# Editing a nanobody against a DUF6634 family protein

Target, a DUF6634 family protein from Rhodopseudomonas palustris: MHTDESVLQAAAEFDRVMAAGGPDDALLDASPSLDRWEVEPYAGHTRLSGVVYDHPYLPDGHLISTSLLIKMDRRNRWARTLSRWYRLRHPK

Starting nanobody, numbered sequentially like the target: DVQLVESGGGLVQPGGSLRLSCAASESISRYNYMAWYRQGPGEQRELVAVILLAGLTDYADSVKGRFTISRDNAKNMVYLLMSNLRPEDTAVYYCNRGASGPWGQGTQVTVSS

Structure prediction before any mutation:
């Protein structure tokens, strides 16, 4: 999907955003969201699955699996994968 | 909350090697990524190396080919093997699972002739 970003670049962006206090609403409003999401093991790593909305490349309502998960915050309802930020709707 | 303790730093000549260790107080097998950072005198902390849960790694350009990150989930350890050290590698080195958590004391690496 967002395949031109290295693991280091994704981690560095995540760290920068977190040092600034975490993703704000402007960032998350520009991000896709996942509904009925769940944590999915994959090849020794972790990713998310869920029904996506507002994705830059995919139609709304598609069931997807994300790229590898860097971190999620269930309290503040967001996740960062290698490719992008997601707003989290309801868990499955 | 996990506690992370860095060790293995020291004084080394240019071209030398060191292995840094990061001991975690609890299982690291659940952490999607672990990383090493460093902070030189008067500088901001910078990301040096990352390792994902299953061993996928990446490195800052300044250390690529010279540093190797590894993890031992069974021992709750993360390592940074540093080779061909240069004076510009002088810094306090930290491990973490992202930049937002509590930081340990770090371990000082000094590369000087």
């Amino acid at each position: 999907m967002h395949t031109d970003e290295s693991v280091l670049q994704a981690a560095a962006e995540f760290d920068r955003v977190m040092a600034a206090g975490g993703p704000d609403d402007a960032l998350l409003d520009a991000s896709p969201s996942l509904d009925r999401w769940e944590v999915e093991p994959y090849a020794g790593h972790t990713r998310l699955s869920g029904v996506v909305y507002d994705h830059p490349y995919l139609p709304d309502g598609h069931l997807i699996s994300t790229s590898l998960l860097i971190k999620m915050d269930r309290r503040n309802r967001w996740a960062r994968t290698l490719s992008r930020w997601y707003r989290l709707r309801h868990p499955k | 909350d996990v506690q992370l303790v860095e060790s293995g730093g020291g004084l080394v000549q240019p071209g030398g090697s060191l292995r840094l260790s990061c001991a975690a107080s609890e299982s690291i097998s659940r952490y999607n990524y672990m990383a090493w950072y460093r902070q030189g005198p008067g500088e901001q902390r910078e990301l040096v190396a990352v390792i994902l849960l299953a061993g996928l790694t990446d490195y800052a350009d300044s250390v690529k080919g010279r540093f190797t990150i590894s993890r031992d989930n069974a021992k709750n350890m993360v390592y940074l093997l540093m080779s061909n050290l240069r004076p510009e590698d002088t810094a306090v080195y930290y491990c973490n699972r992202g930049a937002s958590g509590p930081w340990g004391q770090g371990t000082q690496v000094t590369v000087s002739s």

All structures and binding outcomes here were computed, and none was measured in an experiment.

## D58Y/A99H

Binder D58, in CDR2, hydrogen-bonded to target S6 and the L8 backbone and lay against V7 and L8. Binder A99, in CDR3, met target D15 through packing and a backbone hydrogen bond. The variant ranked far worse than the starting design, which remained the template, the best design so far. No reliable pose emerged. Either ring may have crowded the target helix carrying V7, L8 and D15.

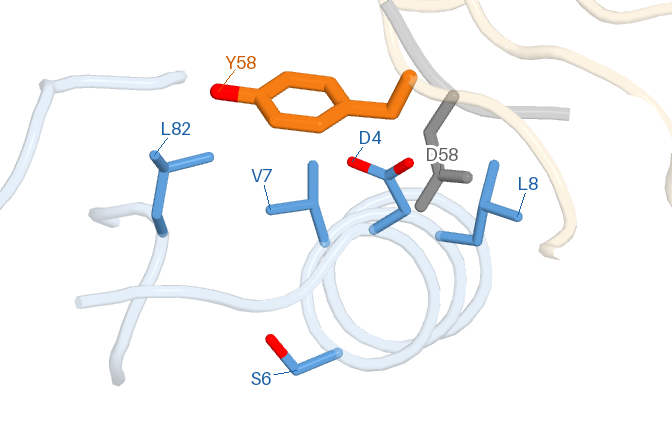
D58Y beside target S6, V7 and L8, with the old side chain gray, the new one orange and target residues blue. Each close-up shows one of several predicted models, with close polar atoms joined by dashes; the text follows the consensus of the predictions, so the two can differ.

## L52I/L56Y/S100R

In CDR2, L52 packed against target V7, H45 and L82, and L56 against V7. CDR3 residue S100 only grazed target M18 and K71. Predicted binding was sharply reduced, and the binder could not be placed with confidence. Reshaping both leucines may have spoiled the fit around V7, or arginine may have been repelled by K71.

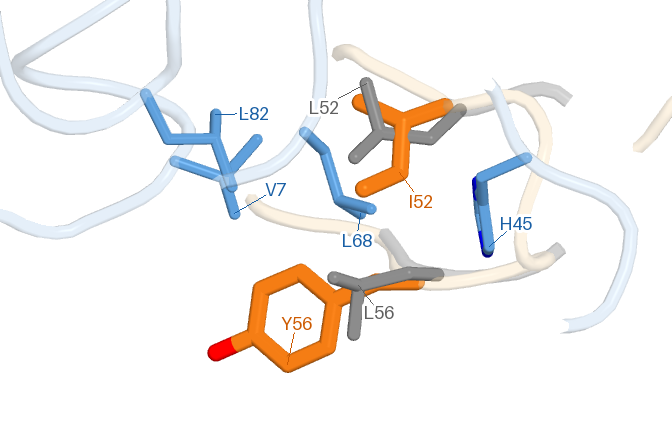
L52I and L56Y near target V7, H45 and L82, laid onto the earlier design's pose.

## Y33V/V50T

CDR1 residue Y33 rested on target A11, F14 and I70 and hydrogen-bonded to D15, while V50 in CDR2 covered target V7 and L8. This pair ranked far below the template, with no dependable pose. Valine has much less reach than tyrosine, and threonine adds a hydroxyl to a nonpolar contact, so either could have weakened the hydrophobic packing.

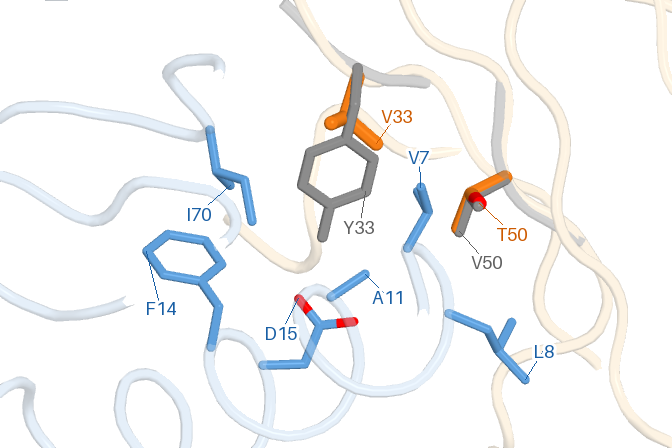
Y33V and V50T near target V7, A11, F14 and I70, laid onto the earlier design's pose.

## L52P/D58E

Binder L52 spanned target V7, H45 and L82, and binder D58 hydrogen-bonded to target S6 and the L8 backbone. Predicted binding fell steeply, leaving the pose uncertain. Proline may have distorted CDR2, and glutamate, though it kept the charge, may have been too long for the space beside the helix.

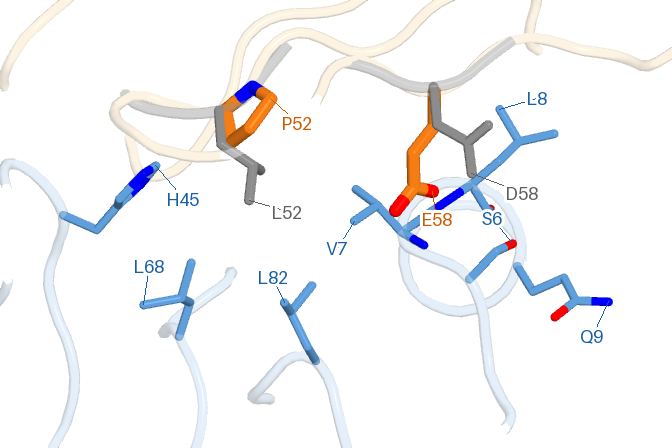
L52P and D58E near target S6, V7, L8 and H45, laid onto the earlier design's pose.

## D58N/S100A

These edits replaced the binder's D58, hydrogen-bonded to target S6 and L8, and its S100, at the fringe of target M18 and K71. Although chemically mild, they ranked far worse and gave no trustworthy pose. Asparagine offers a donor where aspartate has an acceptor, which may not have suited the start of the helix, but the lost serine hydroxyl could also have mattered.

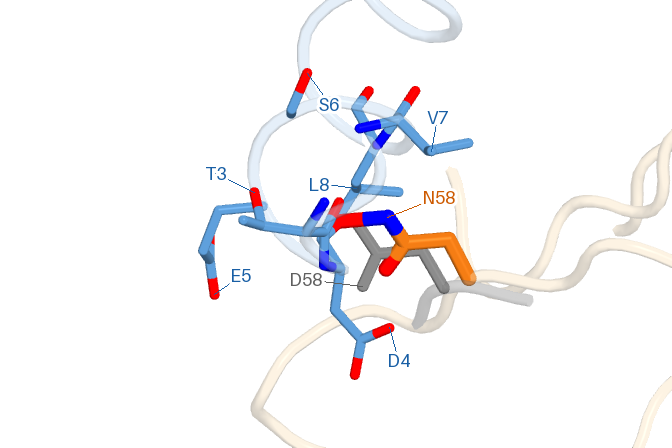
D58N beside target D4, S6, V7 and L8.

## T57A

T57, in CDR2, had no persistent contact with the target. With alanine there, predicted binding improved, and T57A entered the template. A57 made no steady contact either, so the contacts did not explain the gain. An indirect effect on the shape of CDR2 was one possibility.

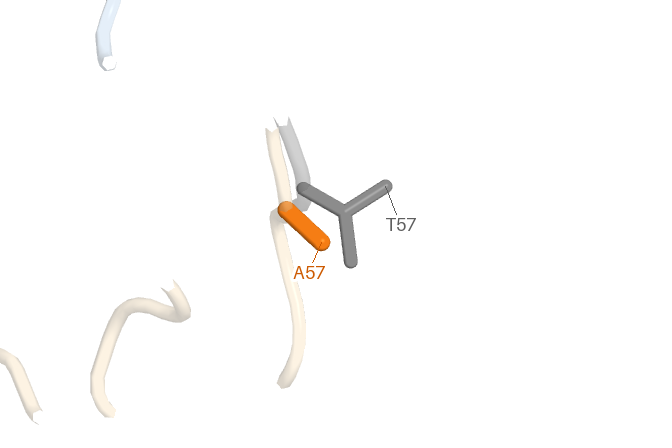
T57A, with no target residue close enough to be drawn.

## L56P/Y59W

Binder L56 packed against target V7, and Y59, further along CDR2, brushed target L8. The variant ranked worse than the T57A template. P56 only skimmed target V7, H45 and L68, and W59 did no more than brush L8. Binder N32 traded its hydrogen bond to target T46 for one to the L69 backbone, and the binder's G55 backbone bonded to target H45. These new bonds apparently did not offset what was lost.

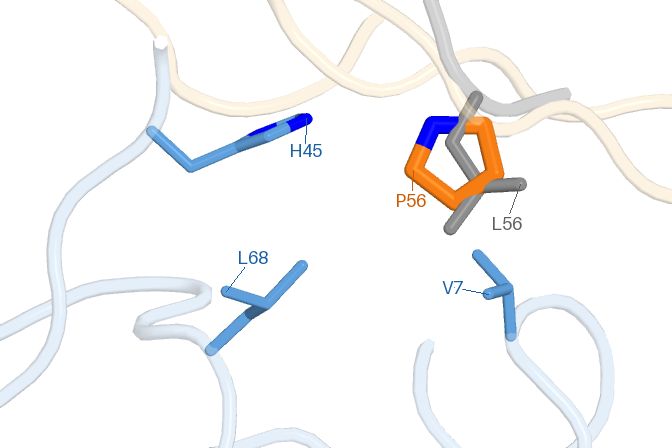
L56P near target V7, H45 and L68.

## N32K/A54S

N32, in CDR1, hydrogen-bonded to target T46 and lay against L69 and I70. A54, in CDR2, sat against target G44 and H45. Predicted binding was greatly reduced, and no convincing pose was found. A long, positive lysine was probably a poor substitute for a short amide near target K71, though serine may also have fitted badly against G44.

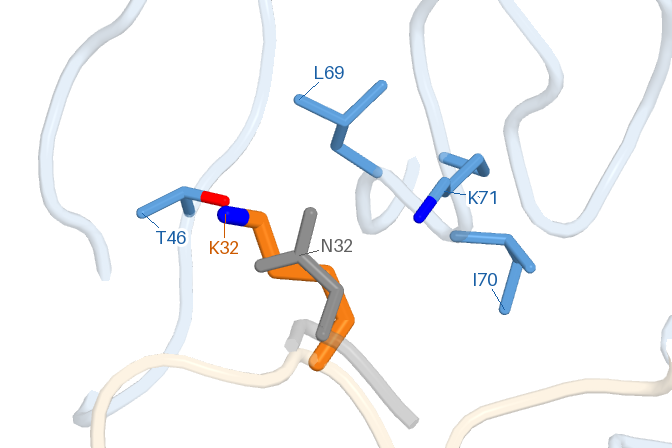
N32K near target T46, L69, I70 and K71.

## V50I/A54V/D58P

Binder V50 and D58 both touched target V7 and L8, and binder A54 touched target G44 and H45. Together the edits ranked far worse, without a credible pose. Extra bulk at two packed positions may have caused crowding, while proline removed the aspartate's hydrogen bonding and constrained the backbone.

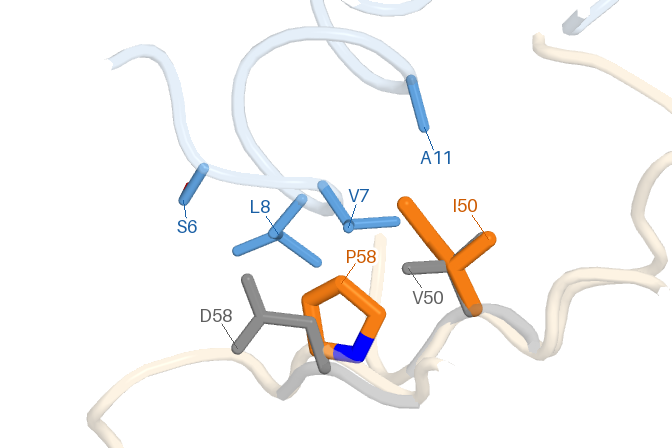
V50I and D58P near target V7, L8 and A11, laid onto the earlier design's pose.

## L56K/D58P

The binder's L56 and D58 both lay against target V7, with D58 also bonding to target S6 and L8. A large drop in predicted binding followed, and the pose was unresolved. Proline at 58 was shared with the previous variant, making it a suspect, but a charged lysine beside nonpolar V7 was also a plausible cause.

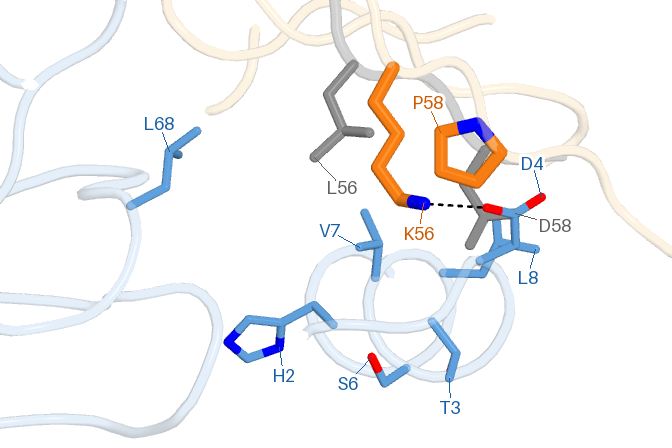
L56K and D58P near target S6, V7 and L8.

## N32S/A54N/Y59H

Binder N32 bonded to target T46 and packed on L69 and I70, binder A54 met target G44 and H45, and binder Y59 grazed target L8. This combination ranked worse. S32 instead bonded to the target's I70 backbone and touched K71, N54 bonded to and packed on target H45, and H59 stayed marginal. Binder L52 lost its packing on H45, suggesting that the new polar contacts came at the expense of a better fit.

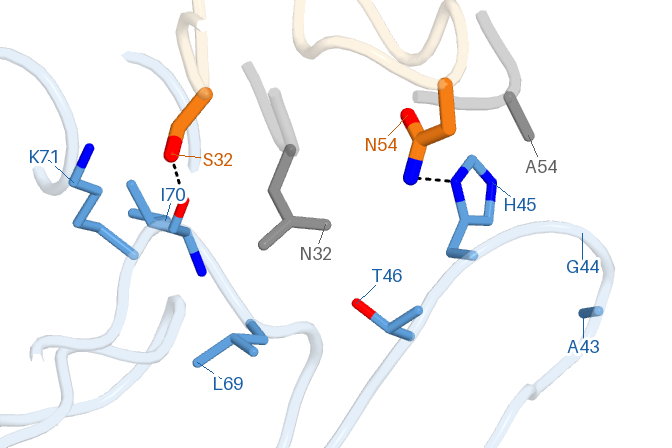
N32S and A54N near target H45, T46, I70 and K71.

## A54G/D58G

Binder A54 lay against target G44 and H45, and binder D58 held its hydrogen bonds to target S6 and L8. Removing both side chains improved predicted binding, and both glycines joined T57A in the template. The G54 backbone now hydrogen-bonded to the target's G44 backbone and to H45. G58 only grazed target D4, V7 and L8, while framework K64 gained a salt bridge to target E5. The glycines probably let CDR2 settle closer, and D58's hydrogen bonds proved dispensable in this combination.

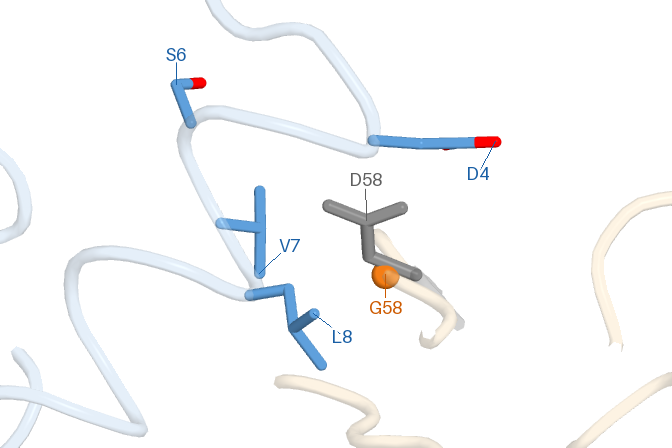
D58G beside target D4, S6, V7 and L8.

## Y33L/G55Y

Binder Y33 packed on target A11, F14 and I70 and bonded to D15, whereas G55, in CDR2, scarcely reached target H45. Predicted binding was essentially unchanged, so the template was retained. L33 kept A11 and I70 but lost F14 and D15, and Y55 remained peripheral. A sizeable nonpolar side chain seemed to be enough at 33.

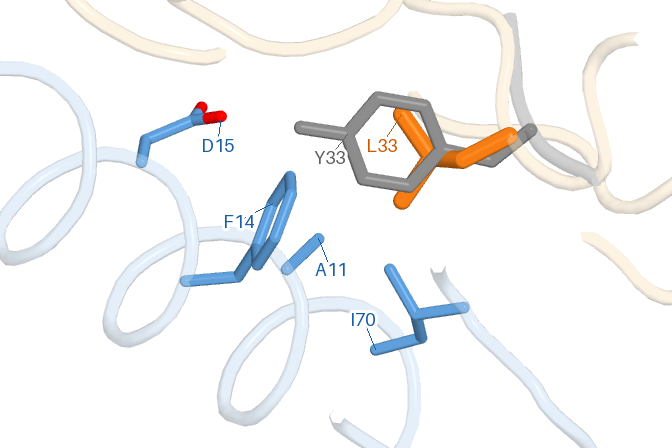
Y33L near target A11, F14, D15 and I70.

## Y33F/Y59H

Binder Y33 covered target A11, F14 and I70, with a hydrogen bond to D15, and binder Y59 lightly touched target D4 and L8. The variant ranked better and became the template. F33 packed on F14 and I70. H59 packed on D4 and hydrogen-bonded to it through both side chain and backbone, although the salt bridge from binder K64 to target E5 disappeared. Histidine had not engaged D4 when tried earlier, so the glycines may have brought it within reach. Neither edit could be credited alone.

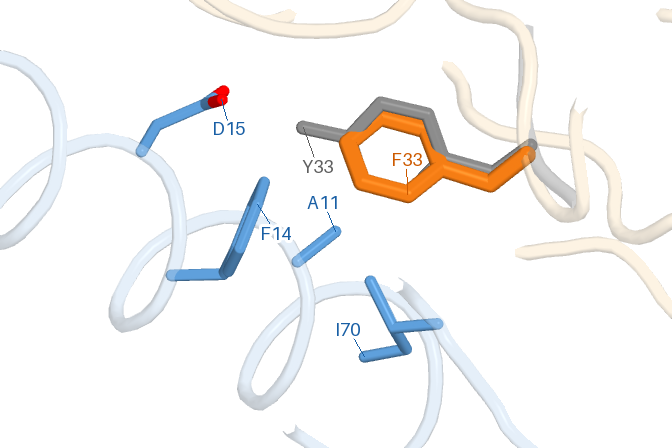
Y33F near target A11, F14, D15 and I70.

## F33S

Binder F33 rested on the hydrophobic side chains of target F14 and I70. This single edit ranked far worse. S33 hydrogen-bonded to target D15, but the ring's packing was gone and the interface shifted. Binder N32 left target T46, L69 and I70 for F14, while binder L52 and L56 picked up packing on target I70 and H45, respectively. Nonpolar bulk at 33 evidently mattered more than a bond to D15.

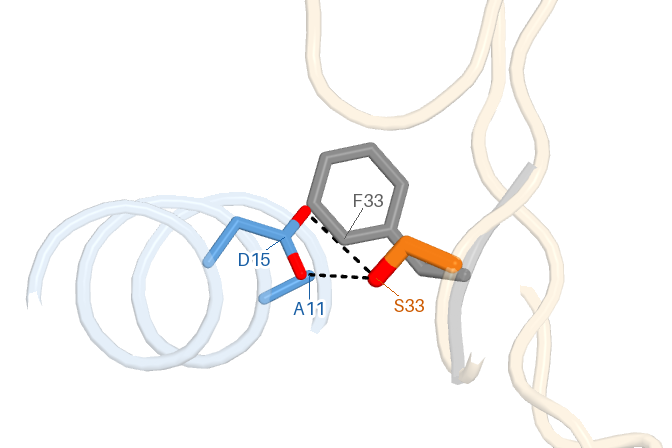
F33S near target A11 and D15, with the old binder laid onto the new pose.

## F33Y/L56I/A99R

Binder F33 packed on target F14 and I70, binder L56 touched target V7 and bonded to H45 through its backbone, and binder A99 contacted target D15. Predicted binding improved, and all three edits were carried forward. Y33 regained target A11, and I56 packed on target H2 and H45. R99 formed a salt bridge with D15 and lay along target M18 and A19, a plausible source of the gain, though not isolated.

In the framework, L47 gained contact with D15 as Y37 lost it. Binder N32 lost its packing on target I70, and binder R97 came near the like-charged target K71.

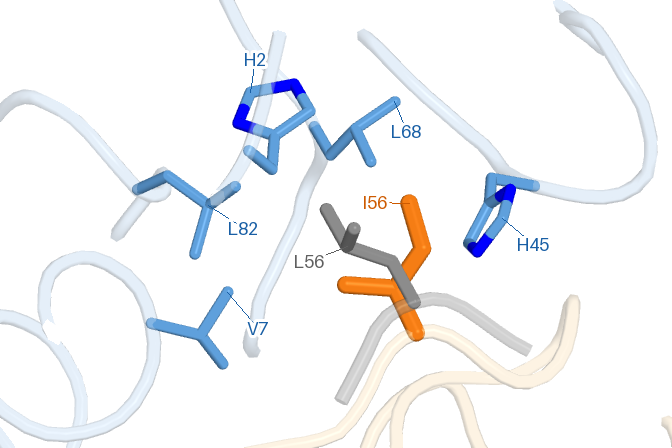
L56I near target H2, V7 and H45.

## G101E

G101, in CDR3, made no lasting contact with the target. The glutamate variant ranked better and was kept. E101 had no steady contact either, leaving the gain unexplained by the contacts. It may have stiffened CDR3 or offset the positive charge of binder R97 and R99.

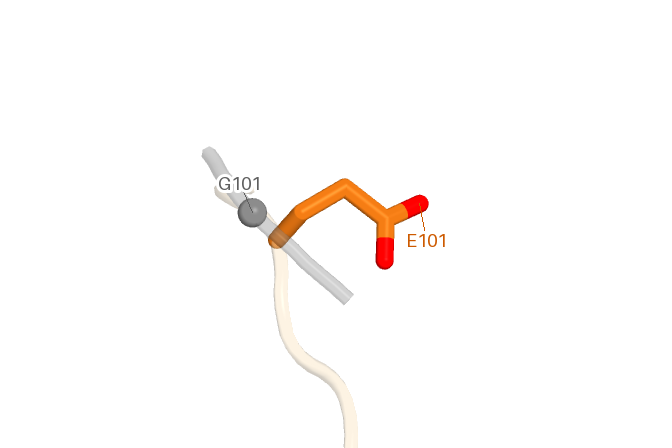
G101E, with no target residue near enough to be shown.

## What this target wants from a binder

The best design carried A54G/L56I/T57A/D58G/Y59H/A99R/G101E. It ranked far better than the start and had a confidently predicted interface.

Final nanobody: DVQLVESGGGLVQPGGSLRLSCAASESISRYNYMAWYRQGPGEQRELVAVILLGGIAGHADSVKGRFTISRDNAKNMVYLLMSNLRPEDTAVYYCNRGRSEPWGQGTQVTVSS

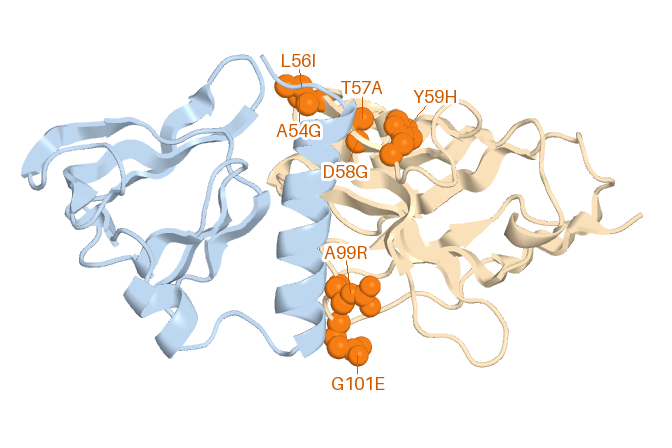
The whole final complex, with the target pale blue, the binder pale orange and side chains that differ from the start as orange spheres.

The predictions favored a large nonpolar side chain at binder position 33, over target A11, F14 and I70. Tyrosine, phenylalanine and leucine were all accommodated. Binder L47 and V50 added packing on target A11, while L52, L53 and I56 gathered around target H45, with L52 also reaching L68 and L82.

Around this packing, the favored designs paired polar groups with the target's. Binder H59 and K64 engaged target D4, and binder R99 formed a salt bridge with target D15. Binder N32 bonded to target T46, and binder S100 to target K71. Glycines at binder 54 and 58 were preferred together, with the G54 backbone bonding to target G44 and H45. Binder A57 and E101 each helped without steady contact.

The predictions argued most directly against shrinking binder 33 to serine. Variants with proline in CDR2, larger side chains at 54, anything tried at 58 other than aspartate or glycine, or a replacement for N32 also ranked worse, although each carried other edits that may have shared the blame.